Researcher: The target is a MIP18 family-like domain-containing protein from the Patescibacteria group.

Target sequence: MMTKQQVWDKLRKVIDPELKINIVDLGLVYKVTVGKKIHILMTLTSPGCPLAGMFEALVKHALKQLPRIDVDRDVQIELTFDPPWTSDMMSEAAKAELGF

Starting nanobody, numbered sequentially like the target: QVQLVESGGGLVQAGGSLRLSCAASGRTPSIVAEGWFRQAPGKEREFVAAIFWSDGSTYYADSVKGRFTISRDNAKNTVYLQMNSLKPEDTAVYYCAALVIEIGGSGRPRAHLYWGQGTQVTVSS

Structure prediction before any mutation:
């Protein structure tokens, strides 16, 4: 059984290719629920981002490193823009890196 | 600097097949993943498929699962998209993309996304 912490640790390895910062520090991951499936509620910095499907692939690939996981069966990724992302959602380290 | 050149596009009848190729050249540091996107006229570019270098795992958009296969020839530094059971709605410009992650002088990883110029695929009924 996977823990939330193991999932969050893998998500920190996913780098946004445009902003160059991991998606957790950018505040793109709103919620992680670990139950029958791993449910990830996340957003993007812009609703029109053409990379949305690529982010699903990146997240699934990062979680594939967890033991005994079938990412296609066990992981559900839900994209939401409610609430919309804002730069205040970034960690202090990410804000410093981007000059906020 | 990674340069990506797509080839293999063309005109094909519905139900037919095409194989796209994406050759990578230039400075090719740590490519993490390669993939295909497509853009139909008047629509936004959308994800089609990706393959990861580390273990060869593949991921597909739902609209192409079971019909398209992405693969990689490491010796040729080339990624392929085998497209079977083509439908008119598959008509689009197909773009190859490569995700590169480098460790900079600070030790912090940096991601770069490189794009090819695109190849036209047209599926007629």

Modeller: All structures and binding effects here are computed predictions, with no experimental measurements behind them.

Researcher: The first trial is A33V/V100D, in the binder's CDR1 and CDR3. Neither original residue keeps a contact with the target. What happens?

Modeller: The pair outperforms the starting design in silico and becomes the baseline. V33 just reaches the target's L58, while D100 makes no lasting contact. The larger valine may help fill a hydrophobic gap, but the two effects can't be separated.

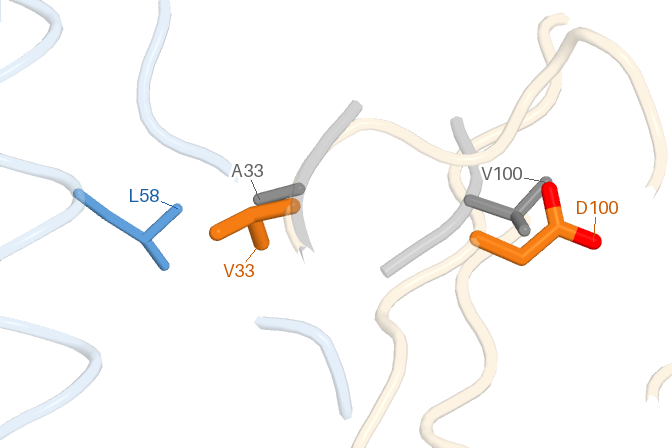
A33V/V100D near the target's L58, with old side chains in gray, new ones in orange and target residues in blue. These views use one predicted model apiece and draw its polar contacts as dashes; only those that persist from model to model count as bonds in the text.

Researcher: Next is Y59R/R110Q. In CDR2, Y59 rests against the target's A57, K60 and H61, hydrogen-bonding to H61. In CDR3, R110 grazes the target's K20.

Modeller: This underperforms in silico and is dropped. R59 gains a salt bridge to the target's D72, but loses H61 and brings its positive charge close to K60, which may offset the gain. Q110 has no stable contact and could also contribute.

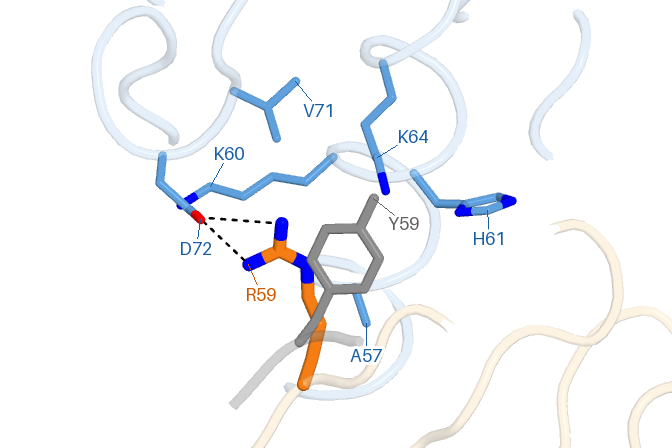
Y59R with the target's A57, K60, H61 and D72.

Researcher: What about S57Y in CDR2? The serine hydrogen-bonds to the target's K64.

Modeller: It outperforms the baseline in silico and takes its place. Y57 lies against the target's K60, H61, K64, V71 and D72, with a hydrogen bond to D72. The ring probably helps by covering the valine and the hydrocarbon stems of the lysines, a surface too broad for serine. Nearby, the binder's D55 gains a hydrogen bond to H61, and Y59 trades its bond to H61 for one to the target's E56.

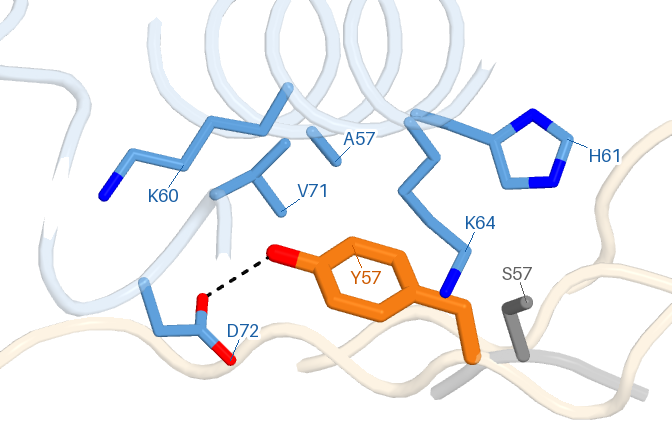
S57Y with the target's K60, H61, K64, V71 and D72.

Researcher: Now S54A/Y59F/P109G. In CDR2, S54 brushes the target's H61, and Y59 contacts E56, A57 and K60. In CDR3, P109 sits against the target's I15.

Modeller: In silico, the combination underperforms. F59 keeps the ring contacts but has no hydroxyl to bond with E56. A54 loses touch with the target, and G109 only skims I15 and K20. The missing hydrogen bond or a more flexible CDR3 could be responsible.

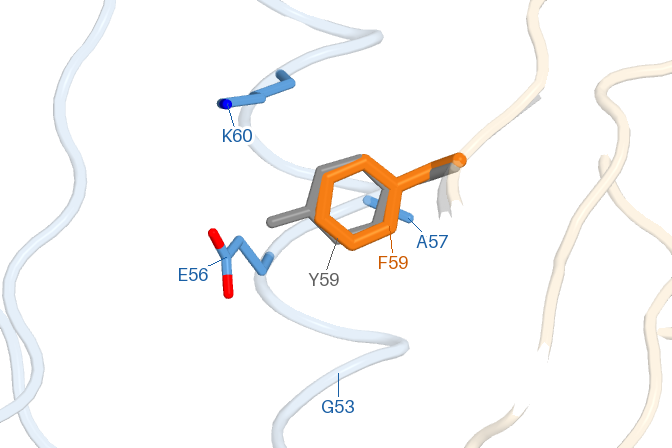
Y59F with the target's E56, A57 and K60.

Researcher: How does L99I alone fare? This CDR3 leucine touches the target's P17 and L58.

Modeller: It performs about level in silico, so the baseline stays. I99 keeps P17 and exchanges L58 for the target's M54, which the binder's A50 now meets too. One hydrophobic contact seems to stand in for another.

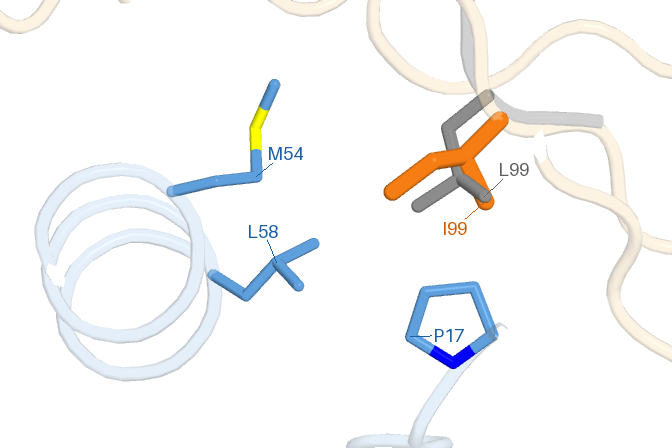
L99I with the target's P17, M54 and L58.

Researcher: Then F52E/L113Q. F52 in CDR2 lies against the target's A57, L58 and H61, and L113 in CDR3 against its L51.

Modeller: That underperforms by a large margin in silico. No reliable binding arrangement is predicted, so there are no new contacts to describe. Both substitutions put polar groups where hydrophobic side chains met the target, and burying those is probably costly. Either or both could be the cause.

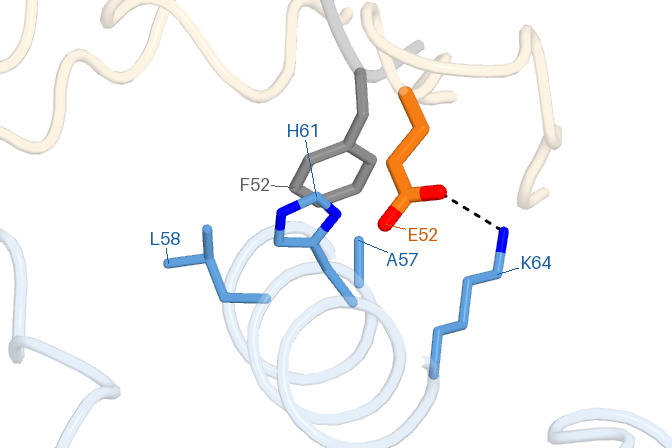
F52E with the target's A57, L58, H61 and K64.

Researcher: And I101Q in CDR3, where isoleucine only grazes the target's I15?

Modeller: The result is essentially unchanged in silico, and the substitution isn't kept. Q101 settles against I15, so this peripheral position appears to tolerate a polar side chain.

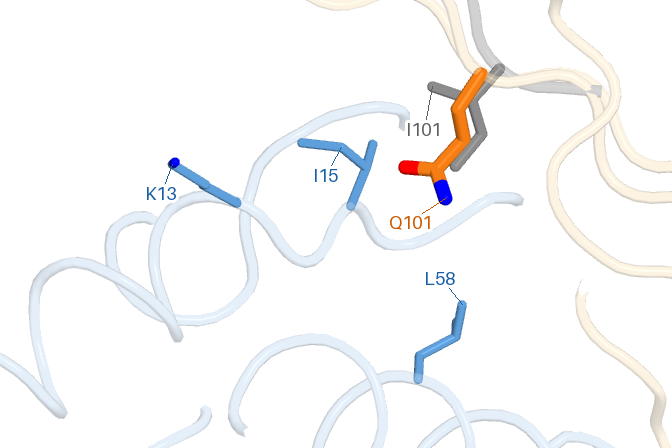
I101Q with the target's K13, I15 and L58.

Researcher: L99I/P109E/H112F is all in CDR3. L99 meets the target's P17 and L58, P109 meets I15, and H112 has no regular partner.

Modeller: It matches the baseline in silico without replacing it. I99 again shifts to the target's M54, F112 leans on K20, and E109 has only a light touch on I15. These small gains and losses may cancel, or simply matter little.

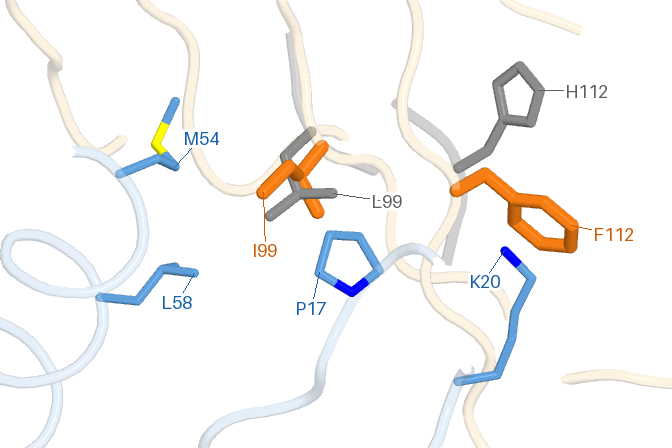
L99I/H112F with the target's P17, K20, M54 and L58.

Researcher: What of L99Y/P109L/A111I? L99 and P109 start with those same contacts. A111, also in CDR3, touches the target's P17 and makes a backbone hydrogen bond to K20.

Modeller: It neither outperforms nor underperforms in silico, so the baseline holds. Y99 keeps its contacts and hydrogen-bonds to the backbone of the target's I15. I111 retains the backbone bond and spreads across I15, P17 and K20. However, L109 scarcely reaches I15, and the binder's R108 no longer lies against the target's E97. Added bulk seems to be accommodated here without a net benefit.

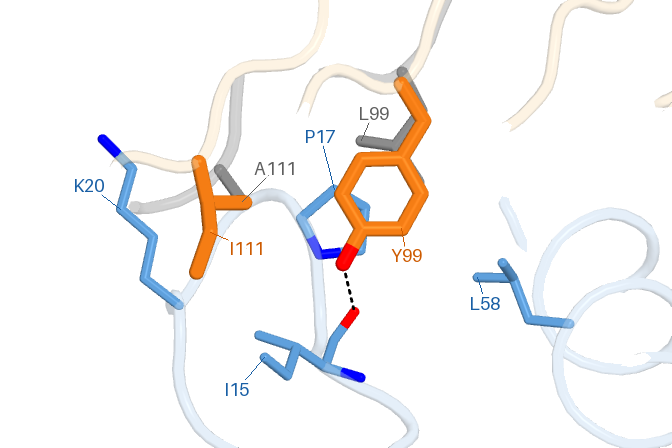
L99Y/A111I with the target's I15, P17, K20 and L58.

Researcher: Next, F52W/A111M. F52 covers the target's A57, L58 and H61, while A111 holds P17 and K20.

Modeller: This pair underperforms in silico. W52 keeps its neighbours and adds a hydrogen bond to H61, and M111 adds the target's I15. Yet the binder's D55 loses its salt bridge to the target's K64. The larger ring may disturb CDR2, though its effect isn't isolated.

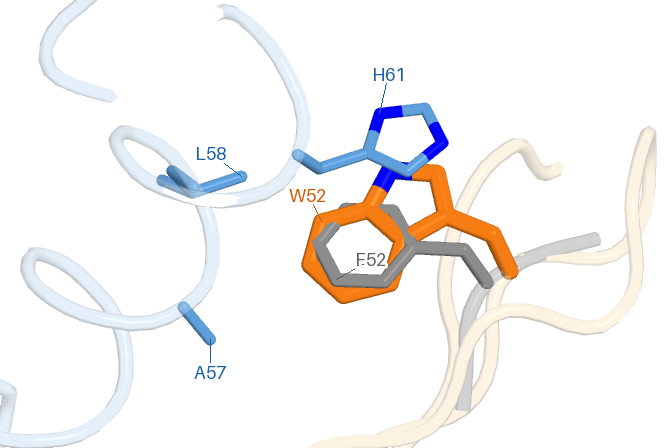
F52W with the target's A57, L58 and H61.

Researcher: Consider V32H/L99I/I101Q. V32 in CDR1 makes no lasting contact, L99 touches the target's P17 and L58, and I101 brushes I15.

Modeller: Together they outperform the baseline in silico, and all three are kept. H32 lightly touches the target's L58 and H61, I99 meets P17 and M54, and Q101 has no stable contact. The binder's A50, A111 and L113 pick up M54, I15 and P17, respectively. L99I and I101Q were each neutral alone, so the gain may come from H32 or from the combination.

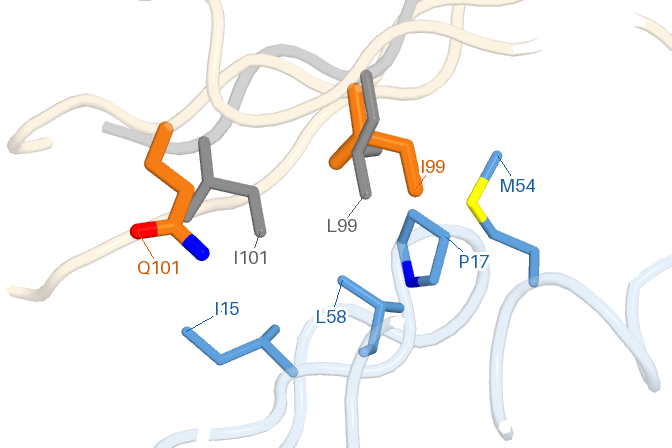
L99I/I101Q with the target's I15, P17, M54 and L58.

Researcher: What does Y57P do? The tyrosine spans the target's K60, H61, K64, V71 and D72, and hydrogen-bonds to D72.

Modeller: It underperforms heavily in silico. P57 retains only H61 and K64. The binder's D55 also loses its salt bridge to K64, and Y59 lets go of the target's E56. Proline lacks the tyrosine's reach and constrains the backbone, which may explain why its CDR2 neighbours suffer too.

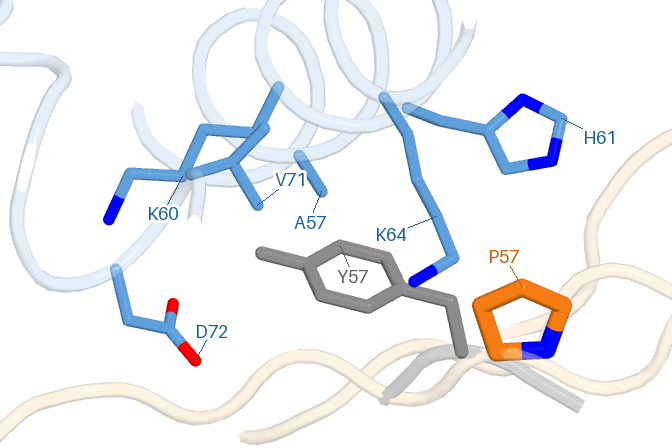
Y57P with the target's K60, H61, K64, V71 and D72.

Researcher: And H32Y/Y57S? H32 skims the target's L58 and H61, and Y57 covers that same patch from K60 to D72.

Modeller: Here the design underperforms sharply in silico. Y32 rests on L58, but S57 offers only a hydrogen bond to the target's K64. The hydrogen bonds from the binder's D55 to H61 and Y59 to E56 also go. This reverses the earlier S57Y gain, so the missing ring is the likely main cause.

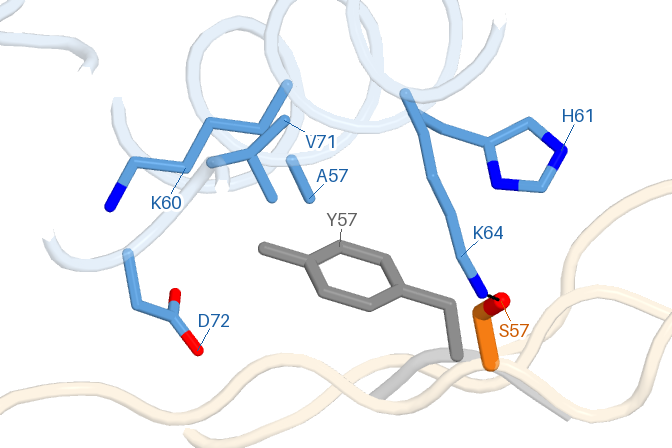
Y57S with the target's K60, H61, K64, V71 and D72.

Researcher: Now F52Y/Y57K/R108K. F52 meets the target's A57, L58 and H61, Y57 has its usual patch, and R108 in CDR3 forms a salt bridge with the target's E97.

Modeller: In silico it underperforms severely. Y52 loses A57, and K108 no longer engages E97. K57 forms a salt bridge to the target's D72 but gives up the ring's broad contact. The new charge pair apparently can't make up for these combined losses.

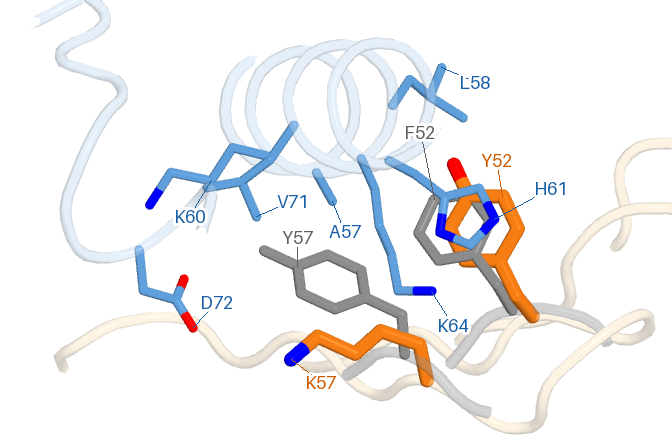
F52Y/Y57K with the target's A57, L58, K60, H61, K64, V71 and D72.

Researcher: How about Y57N/I99V? Y57 reaches across to the target's V71 and D72, and I99 touches P17 and M54.

Modeller: The baseline far outperforms it in silico. N57 touches and hydrogen-bonds to the target's K64 alone, and V99 keeps only P17. The binder's V33 and A50 lose M54 as well. Both replacements are smaller, and probably leave their patches underfilled.

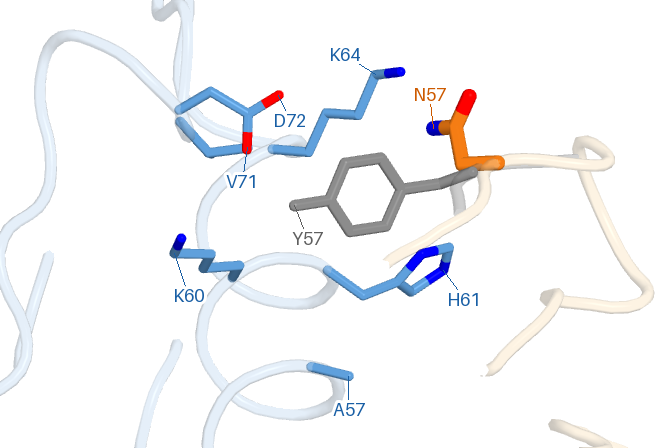
Y57N with the target's K60, H61, K64, V71 and D72.

Researcher: Then Y57F/I99L, starting from the same contacts, including the hydrogen bond from Y57 to the target's D72.

Modeller: It underperforms in silico. F57 still covers the target's K60, H61, K64 and V71, but loses D72, while L99 swaps M54 for L58. Leucine and isoleucine were about equal at 99 earlier, which suggests the hydroxyl matters, although the surrounding residues have since changed.

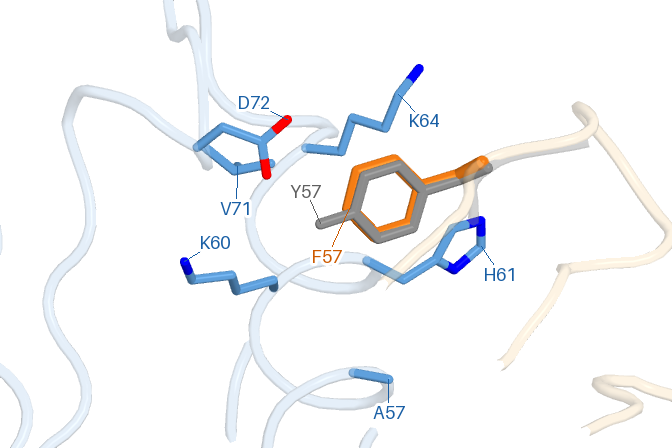
Y57F with the target's K60, H61, K64, V71 and D72.

Researcher: Next is D55S/I99L/L113I. D55 hydrogen-bonds to the target's H61 and forms a salt bridge with K64. I99 touches P17 and M54, and L113 touches P17 and L51.

Modeller: This set underperforms the baseline in silico. S55 keeps the bond to H61, but has no charge to pair with K64. L99 moves from M54 to the target's L58, and I113, which branches closer to the backbone, loses L51. Any of these could contribute.

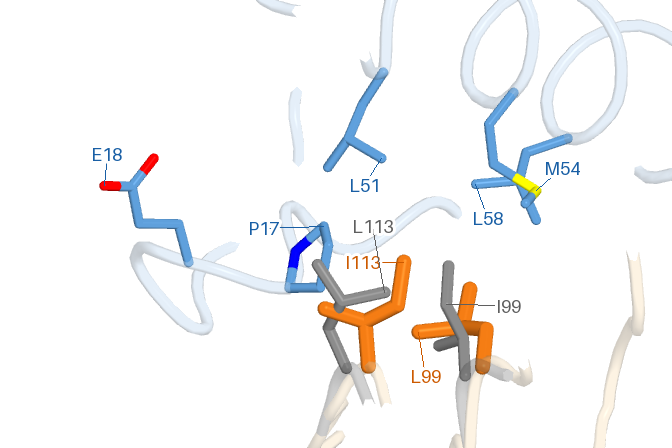
I99L/L113I with the target's P17, L51, M54 and L58.

Researcher: What happens with D55H/Y57F/H112M? D55 holds the target's H61 and K64, Y57 spans K60 to D72, and H112 brushes P17 and K20.

Modeller: It underperforms by a wide margin in silico. H55 makes no lasting contact, F57 loses K60 and D72, and M112 only grazes K20. The drop exceeds that of Y57F/I99L, plausibly because CDR2 now loses polar anchors at both 55 and 57.

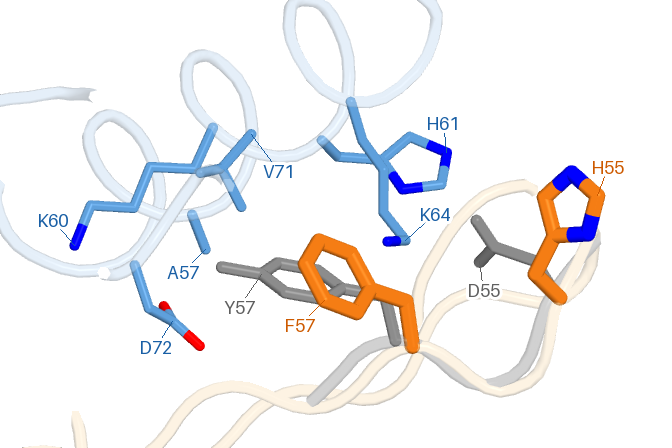
D55H/Y57F with the target's K60, H61, K64, V71 and D72.

Researcher: Which design is best overall?

Modeller: The one carrying V32H/A33V/S57Y/L99I/V100D/I101Q. It far outperforms the starting design in silico, and its interface is predicted with confidence.

Final sequence: QVQLVESGGGLVQAGGSLRLSCAASGRTPSIHVEGWFRQAPGKEREFVAAIFWSDGYTYYADSVKGRFTISRDNAKNTVYLQMNSLKPEDTAVYYCAAIDQEIGGSGRPRAHLYWGQGTQVTVSS

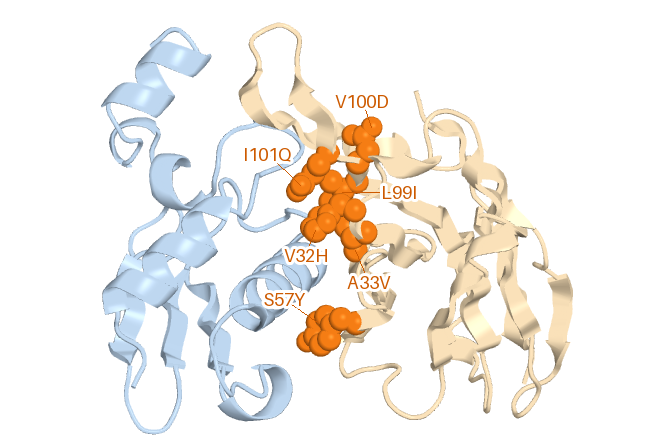
The final complex, with the target in pale blue, the binder in pale orange and side chains that differ from the start as orange spheres.

Researcher: What does this target want from a binder?

Modeller: The predictions favor hydrophobic cover for the target's helical L51, M54, A57 and L58. The binder supplies it through V33, A50, F52, I99, L113 and the framework's F37 and F47, though the framework pair was never varied.

In CDR2, they most clearly favor tyrosine at 57, with its ring over the target's K60, H61, K64 and V71 and its hydroxyl at D72. Trials with several substitutions also support aspartate at 55 for the target's H61 and K64, and tyrosine at 59 for E56.

In CDR3, the model keeps R108 paired with the target's E97 and the backbone of 111 bonded to K20. Positions 99, 101, 109, 111 and 112 tolerate some variety, but extra contacts there don't guarantee better predicted binding.

The predictions argue against shrinking Y57 or removing its ring, and against making 52 and 113 polar together. More tentatively, they disfavor enlarging F52, removing the charge at 55, or placing a positive charge at 59 beside the target's K60.